Target, glyoxalase-like domain protein from Spirochaetota, numbered sequentially: MVFDHVGYRSYQKREKEFYYKPNKVWITDAQMHPFKVEWLRYEDDSPVPEPVKSQPHIGFRVDNLEQAMKDLEILLGPMRIDEHKRVVFCRSQDGVVVELLEISPDI
Starting nanobody, numbered sequentially along the chain: QVQLAESGGGLVQPGGSLRLSCSASGGISNIEWVGWYRQAPGKQRELVASINLALGGLTNYADSVKGRFTISRDNVEKRVYLEMNNLKPEDTAVYYCNAYAYYKDYWGQGTQVTVSS

Backbone model:
Amino acid sequence: MVFDHVGYRSYQKREKEFYYKPNKVWITDAQMHPFKVEWLRYEDDSPVPEPVKSQPHIGFRVDNLEQAMKDLEILLGPMRIDEHKRVVFCRSQDGVVVELLEISPDI
Amino acid sequence: QVQLAESGGGLVQPGGSLRLSCSASGGISNIEWVGWYRQAPGKQRELVASINLALGGLTNYADSVKGRFTISRDNVEKRVYLEMNNLKPEDTAVYYCNAYAYYKDYWGQGTQVTVSS
């Protein structure tokens, strides 16, 4: 499992936000941040549940999503983001919000 | 390249029904959200119904159409429908299909719905 990003909720508009319509959230590109931070600014009627909106989360890339999530509490997903990427938000036994990312190669 | 096509518009009397269809050419495999918008002459385009495919098909409706309009999808034919019942003159507008995939919005050309006696 490989570290990918840290997500933090933002209450302010930030530069170079892009909108992810299904979650009603404005997001910044973590690759452009020196500490791999992804800022998330949720609209008031976002369908994303708590604690996913309110708590910071740590993103990890995994080889198999179902295997990686099997001992974790599922908070949201699994959901497919694009042809190559599925994600799931989980909570660890000690209460950490984790986003697991399965990225398939272009074969 | 994604191209959307609407069909099913037309002229109908008050109280009547129409079913709009939205399809995508080019074999789109990752549409995450679909909405039906409408625009009457001189008014701003407004969202009337949506289906959130990224979140298991969660639907949402504008208050003005709740109980009369139903959005649905057919996974086999890969189509999204808007069933419009008990149509009123206020529903007269051009209806547009909008699909969201890979952080991009795609729009159809629109189909006219006219509700008149």

Structures and outcomes alike are computed here, not measured, so every statement about binding is a prediction.

## Mutant 1: Y102W, Y103I

The first mutant carried two CDR3 substitutions, Y102W and Y103I. It ranked worse than the reference, here the starting design, which was kept. In the reference, binder Y102 packed on target D82 and E83, while its neighbor Y103 packed on target F18 and Y20. The model gave no reliable placement for either new side chain. Isoleucine has no aromatic ring to lay against F18 and Y20, which may have contributed, but the pair was not separated.

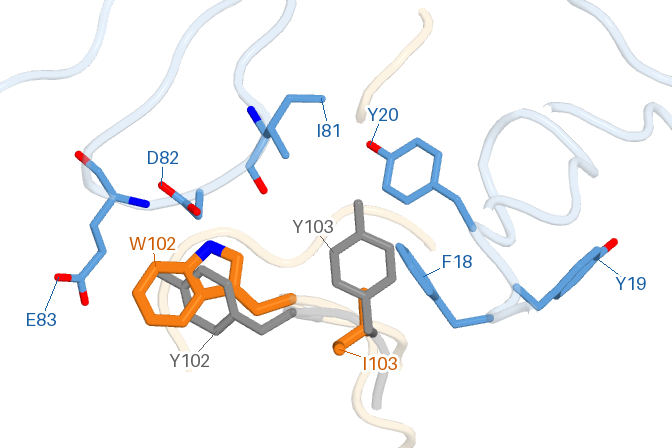
Y102W and Y103I laid onto the earlier design's pose, with old side chains gray, new ones orange and target residues F18, Y19, Y20, I81, D82 and E83 blue. The close-ups each come from a single predicted structure, whose polar contacts are dashed; some don't hold up in repeat predictions, and the text doesn't count them.

## Mutant 2: N52I, D105Q

N52I in CDR2 was combined with D105Q in CDR3. Predicted binding was weaker, and the reference stayed as it was. Binder N52 had packed on target P22 and hydrogen-bonded to its backbone; binder D105 had formed a salt bridge with target K21. Isoleucine's side chain cannot hydrogen-bond and glutamine carries no charge, so both polar links were probably compromised. The mutant's own pose was too uncertain to show what replaced them.

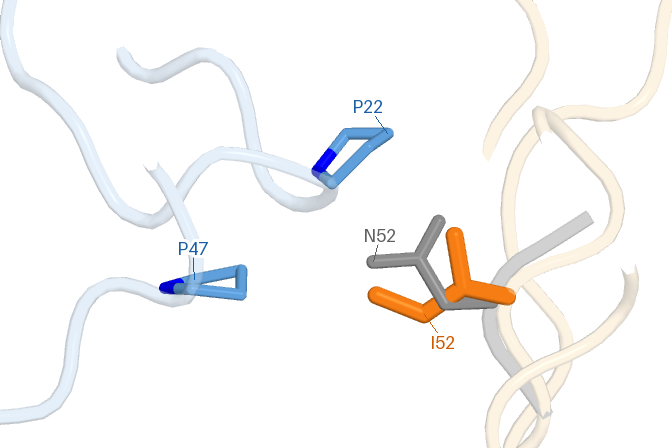
N52I laid onto the earlier design's pose, with target residues P22 and P47.

## Mutant 3: L58I, Y102R

This mutant paired L58I, at the edge of CDR2, with Y102R in CDR3. It was predicted to bind worse than the reference, which did not change. Binder L58 had made only marginal contact with target P47, whereas Y102 packed on target D82 and E83. Arginine's positive charge might have been expected to suit those two acids, yet no dependable pose emerged. The contacts therefore do not explain the result, and neither substitution can be singled out.

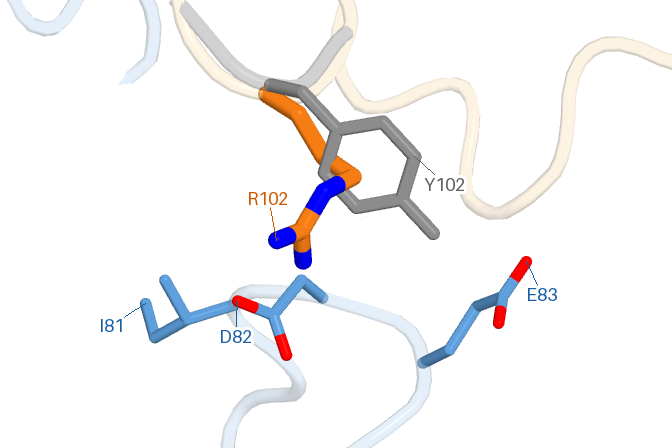
Y102R laid onto the earlier design's pose, with target residues I81, D82 and E83.

## Mutant 4: N30G, E32N

Two CDR1 substitutions, N30G and E32N, were made together. The mutant ranked worse, leaving the reference in place. Binder N30 had only grazed target R80, but binder E32 both hydrogen-bonded to and packed on target Y20. Asparagine is shorter than glutamate and uncharged, so it may have served Y20 less well. That remains an inference, because the mutant's interface was not confidently modelled.

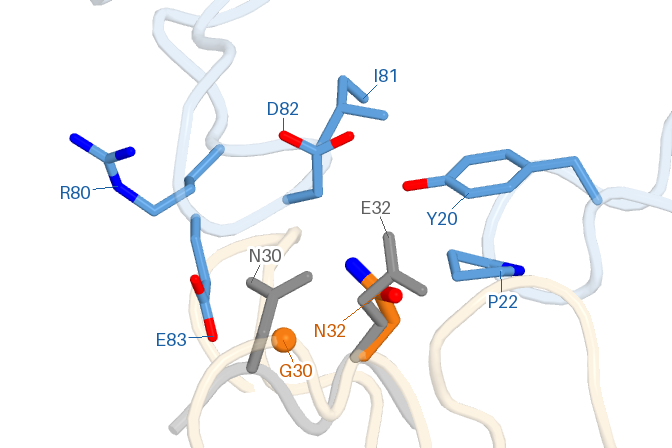
N30G and E32N laid onto the earlier design's pose, with target residues Y20, P22, R80, I81, D82 and E83.

## Mutant 5: L55Y, Y102W

L55Y in CDR2 was joined by Y102W in CDR3. Predicted binding was far stronger, and both substitutions were carried forward into a new reference. Binder L55 had packed only on target P47. Y55 kept that contact, added packing on target L76 and M79, and gained a hydrogen bond to target N23. W102 packed on D82 and E83, just as Y102 had, while binder W33 lost its packing on P22. The broader, partly polar tyrosine plausibly accounts for much of the gain, although Y102W came with it.

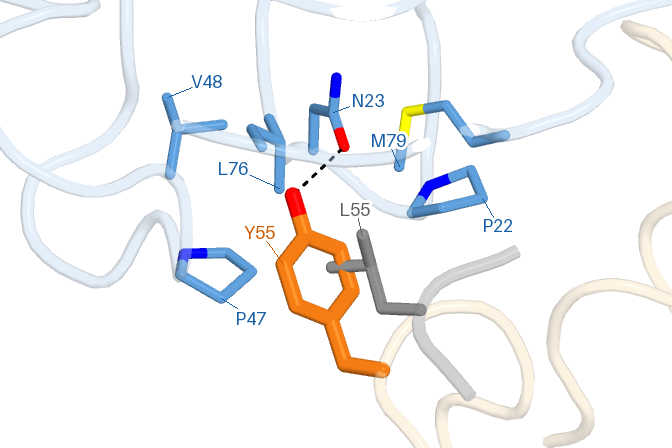
L55Y, with target residues P22, N23, P47, V48, L76 and M79.

## Mutant 6: Y103M, D105Q

Y103M and D105Q, both in CDR3, were tested on the new reference. The mutant ranked far worse and was not carried forward. Binder Y103 had packed on target F18 and Y20, and binder D105 had held its salt bridge with target K21. Methionine is apolar but not aromatic, and glutamine cannot supply the negative charge, so both contacts were likely weakened. No trustworthy pose was available to check this.

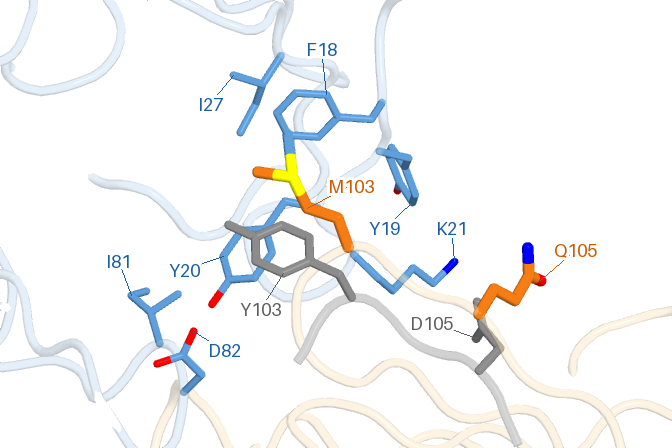
Y103M and D105Q, with target residues F18, Y19, Y20, K21, I27, I81 and D82.

## Mutant 7: N30D, A101K

N30D in CDR1 was combined with A101K in CDR3. The mutant was predicted to bind far better, and both substitutions joined the reference. The visible changes were small: D30 just touched target R80, where N30 had made no steady contact, and position 101 had no steady target contact before or after. Binder Y55 even lost its packing on M79. An acid near R80 is a sensible charge match, but the contacts do not account for so large a gain.

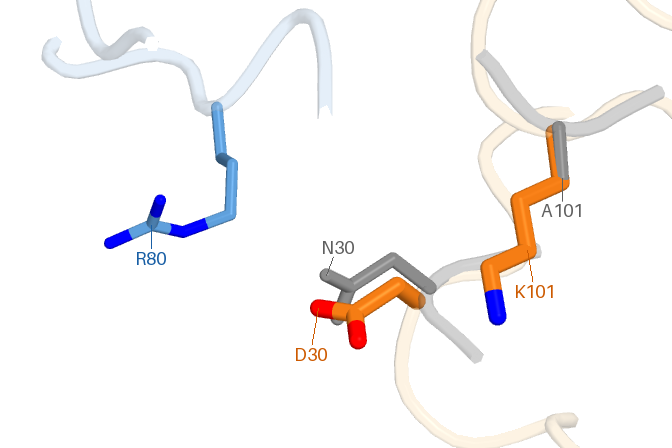
N30D and A101K, with target residue R80.

## Mutant 8: E32Q, N52S

E32Q in CDR1 and N52S in CDR2 were introduced together. This substitution pair was predicted to impair binding severely, so the reference stood. Binder E32 had hydrogen-bonded to target Y20 and packed on Y20 and P22; binder N52 had hydrogen-bonded to the backbone of P22. Glutamine and serine are both polar, but one lacks glutamate's charge and the other is shorter than asparagine. Those differences may matter here, though the mutant's placement was left unresolved.

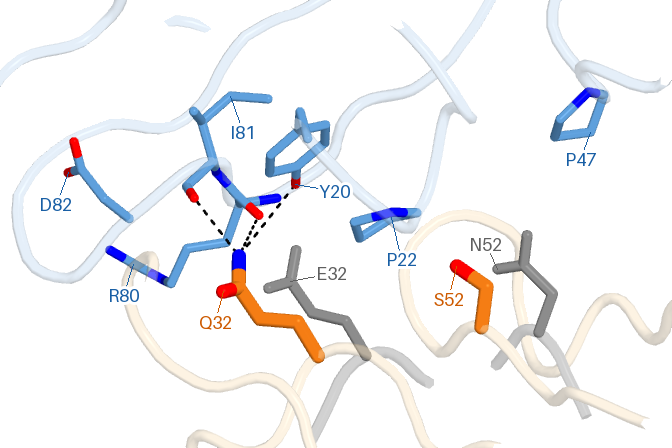
E32Q and N52S, with target residues Y20, P22, P47, R80, I81 and D82.

## Mutant 9: Y55L, Y103L

Leucine was placed at two positions, Y55L in CDR2 and Y103L in CDR3. The mutant ranked far worse, and the reference was retained. Binder Y55 had packed on target P22, N23, P47, V48 and L76 and hydrogen-bonded to N23; L55 kept only P47. Binder Y103 had packed on target F18, Y19 and Y20; L103 kept only F18. Elsewhere, E32 no longer packed on Y20, nor W102 on I81. Leucine's smaller, non-aromatic side chain probably covered too little of both patches.

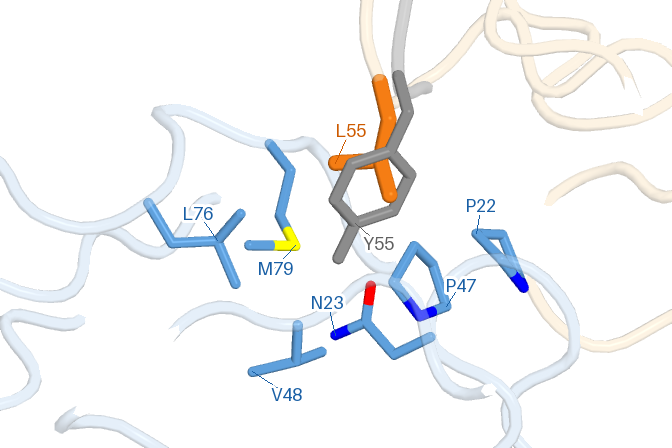
Y55L, with target residues P22, N23, P47, V48, L76 and M79.

## Mutant 10: Y55W, Y100S

Y55W in CDR2 accompanied Y100S in CDR3. Predicted binding was far weaker, and neither substitution was kept. Besides the broad contacts of Y55, the reference had binder Y100 packing on target Y20, K21 and P22 and hydrogen-bonding to the backbone of Y19 and K21. Serine is much too small to replace that packing, a likely part of the loss. Whether W55 also hurt is unclear, since the model did not commit to a pose.

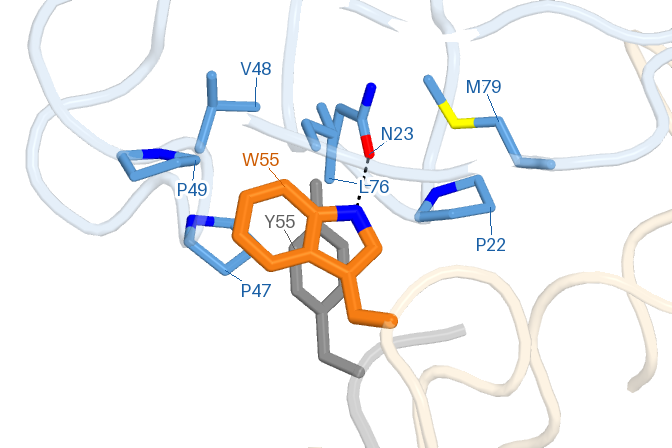
Y55W, with target residues P22, N23, P47, V48, P49, L76 and M79.

## Mutant 11: Y100K, Y103I

Two CDR3 tyrosines were exchanged, by Y100K and Y103I. The mutant ranked far worse than the unchanged reference. Binder Y100 had packed on target Y20, K21 and P22, with hydrogen bonds to the backbone of Y19 and K21, and binder Y103 had packed on F18, Y19 and Y20. Lysine would bring a positive charge close to target K21, which is probably unfavorable, and both substitutions remove an aromatic ring. Neither new side chain was confidently placed.

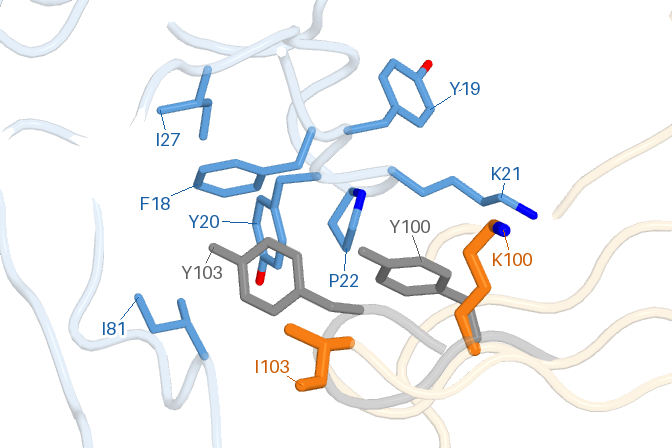
Y100K and Y103I laid onto the earlier design's pose, with target residues F18, Y19, Y20, K21, P22, I27 and I81.

## Mutant 12: W33Y, Y55V

W33Y in CDR1 was paired with Y55V in CDR2. It was predicted to bind worse, and the reference was kept. At position 33 the contact survived: tyrosine packed on target K21, as tryptophan had. At position 55, valine still packed on P47 but lost P22, N23, V48 and L76, along with the hydrogen bond to N23. Valine's small, apolar side chain is the more probable weak point, though W33Y was not tested alone.

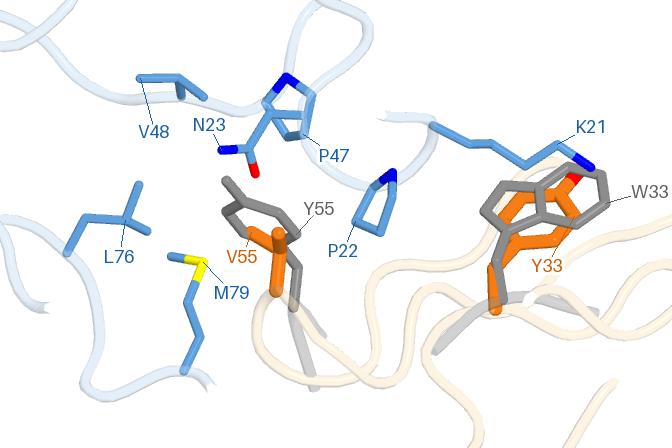
W33Y and Y55V, with target residues K21, P22, N23, P47, V48, L76 and M79.

## Mutant 13: Y55D, Y103K

This mutant put charged side chains at two tyrosine positions, Y55D in CDR2 and Y103K in CDR3. It ranked far worse, and the reference did not change. Binder Y55 had lain against a largely apolar patch including target P22, P47, V48 and L76, and Y103 against the aromatic target residues F18, Y19 and Y20. A charge is likely to be poorly accommodated on either surface. The predicted pose was not firm enough to separate the two effects.

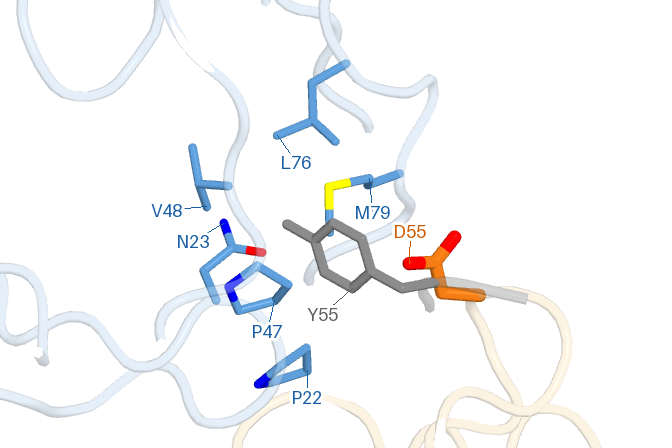
Y55D laid onto the earlier design's pose, with target residues P22, N23, P47, V48, L76 and M79.

## Mutant 14: E32V, Y103H

E32V in CDR1 was combined with Y103H in CDR3. Predicted binding was much weaker, so the reference remained. V32 still packed on target P22 but lost both the packing on Y20 and the hydrogen bond to it. H103 packed on F18 and Y20 but no longer on Y19. Binder Y55 gained M79, while W102 lost R80 and I81. Valine's inability to hydrogen-bond through its side chain and histidine's smaller ring both plausibly contributed.

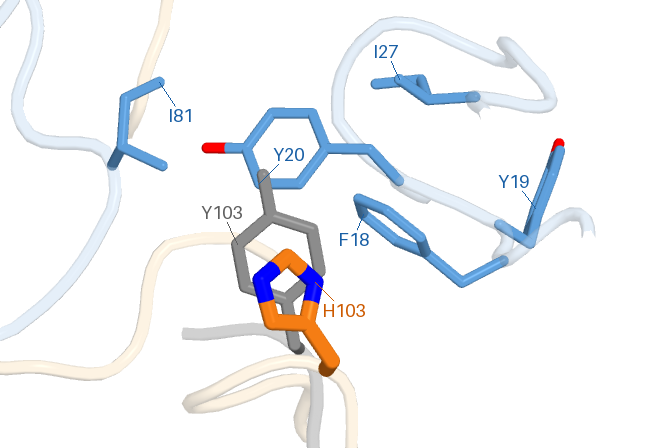
Y103H, with target residues F18, Y19, Y20, I27 and I81.

## Mutant 15: N98S, Y103W

N98S and Y103W were made together in CDR3. The mutant ranked better, and both substitutions entered the reference. S98 gave up the hydrogen bond that binder N98 had made to target K21 and held no steady contact with the target. W103 kept the packing on F18, Y19 and Y20, extended it to I27, and gained a hydrogen bond to the backbone of I81. Tryptophan's larger aromatic surface probably more than offset the lost K21 link.

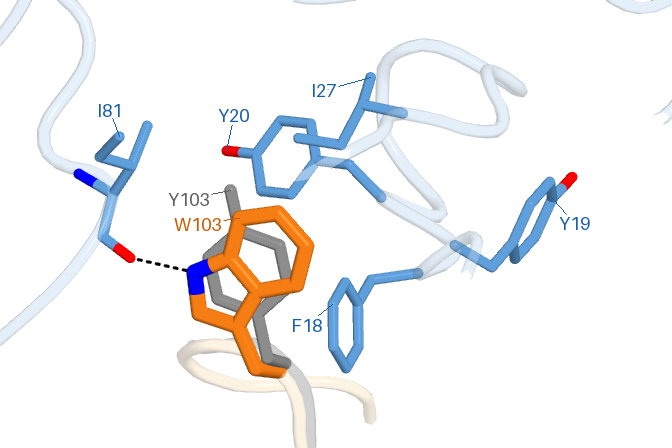
Y103W, with target residues F18, Y19, Y20, I27 and I81.

## Mutant 16: Y55R, L58F

Y55R and L58F were both placed in CDR2. Binding was predicted to be far worse than for the updated reference, which was kept. There, binder Y55 packed on target P22, N23, P47 and L76 and hydrogen-bonded to N23, while L58 made only slight contact with P47. Arginine's charge probably fits the apolar part of this patch poorly. The contribution of F58 is unknown, as neither side chain had a well-defined placement.

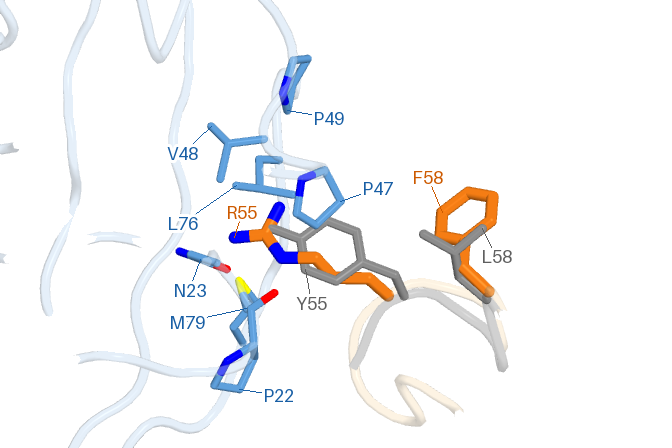
Y55R and L58F laid onto the earlier design's pose, with target residues P22, N23, P47, V48, P49, L76 and M79.

## Mutant 17: E32F, Y55F

Phenylalanine replaced two residues, through E32F in CDR1 and Y55F in CDR2. The mutant ranked far worse, and the reference was left unchanged. Binder E32 had hydrogen-bonded to target Y20 and packed on Y20 and P22; binder Y55 had combined its packing with a hydrogen bond to N23. Phenylalanine keeps an aromatic ring at position 55 but cannot make a side-chain hydrogen bond at either site, a likely reason for the loss. The modelled pose was not secure.

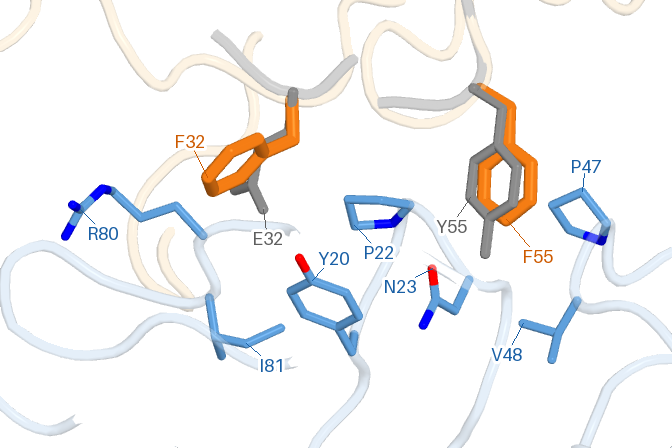
E32F and Y55F, with target residues Y20, P22, N23, P47, V48, R80 and I81.

## Final design

The best design overall was mutant 15, which carried N30D, L55Y, N98S, A101K, Y102W and Y103W relative to the start. It ranked far better than the starting design, with a confidently predicted interface.

Final nanobody: QVQLAESGGGLVQPGGSLRLSCSASGGISDIEWVGWYRQAPGKQRELVASINLAYGGLTNYADSVKGRFTISRDNVEKRVYLEMNNLKPEDTAVYYCSAYKWWKDYWGQGTQVTVSS

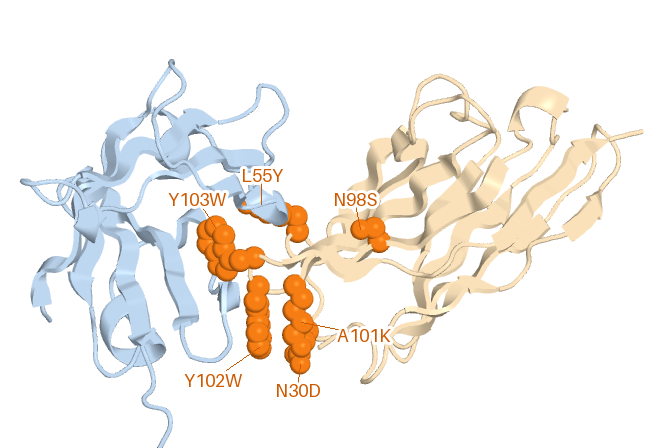
The whole final complex, with the target pale blue, the binder pale orange and the side chains that differ from the start shown as orange spheres.

## What this target wants from a binder

The predictions favor broad aromatic side chains in CDR2 and CDR3, supported by a few well-placed polar ones. Most substitutions were tested in pairs, so these lessons concern patterns rather than isolated effects.

Position 55 favored tyrosine, which can cover target P22, P47 and L76 while hydrogen-bonding to N23. Mutants with leucine, valine, phenylalanine, tryptophan, aspartate or arginine in its place all ranked worse. Position 103 needs a large aromatic side chain against F18, Y19 and Y20: tryptophan appeared in a better-ranked mutant, whereas isoleucine, methionine, leucine, lysine and histidine appeared only in worse ones. Y100 is best kept for its packing on Y20, K21 and P22, and W102 suits the strip from R80 to E83.

Among the polar positions, E32 is favored for its contact with Y20, N52 for its hydrogen bond to the backbone of P22, and D105 for its salt bridge with K21. Every mutant that altered one of these three ranked worse, even when the replacement was also polar. The hydrogen bond from N98 to K21 seems more dispensable, since it was lost in a mutant that improved. N30D and A101K accompanied a large predicted gain that their contacts do not explain, so they are worth keeping but not worth generalizing from.

The predictions advise against small or charged side chains at positions 55, 100 and 103, and against giving up the acids at 32 and 105.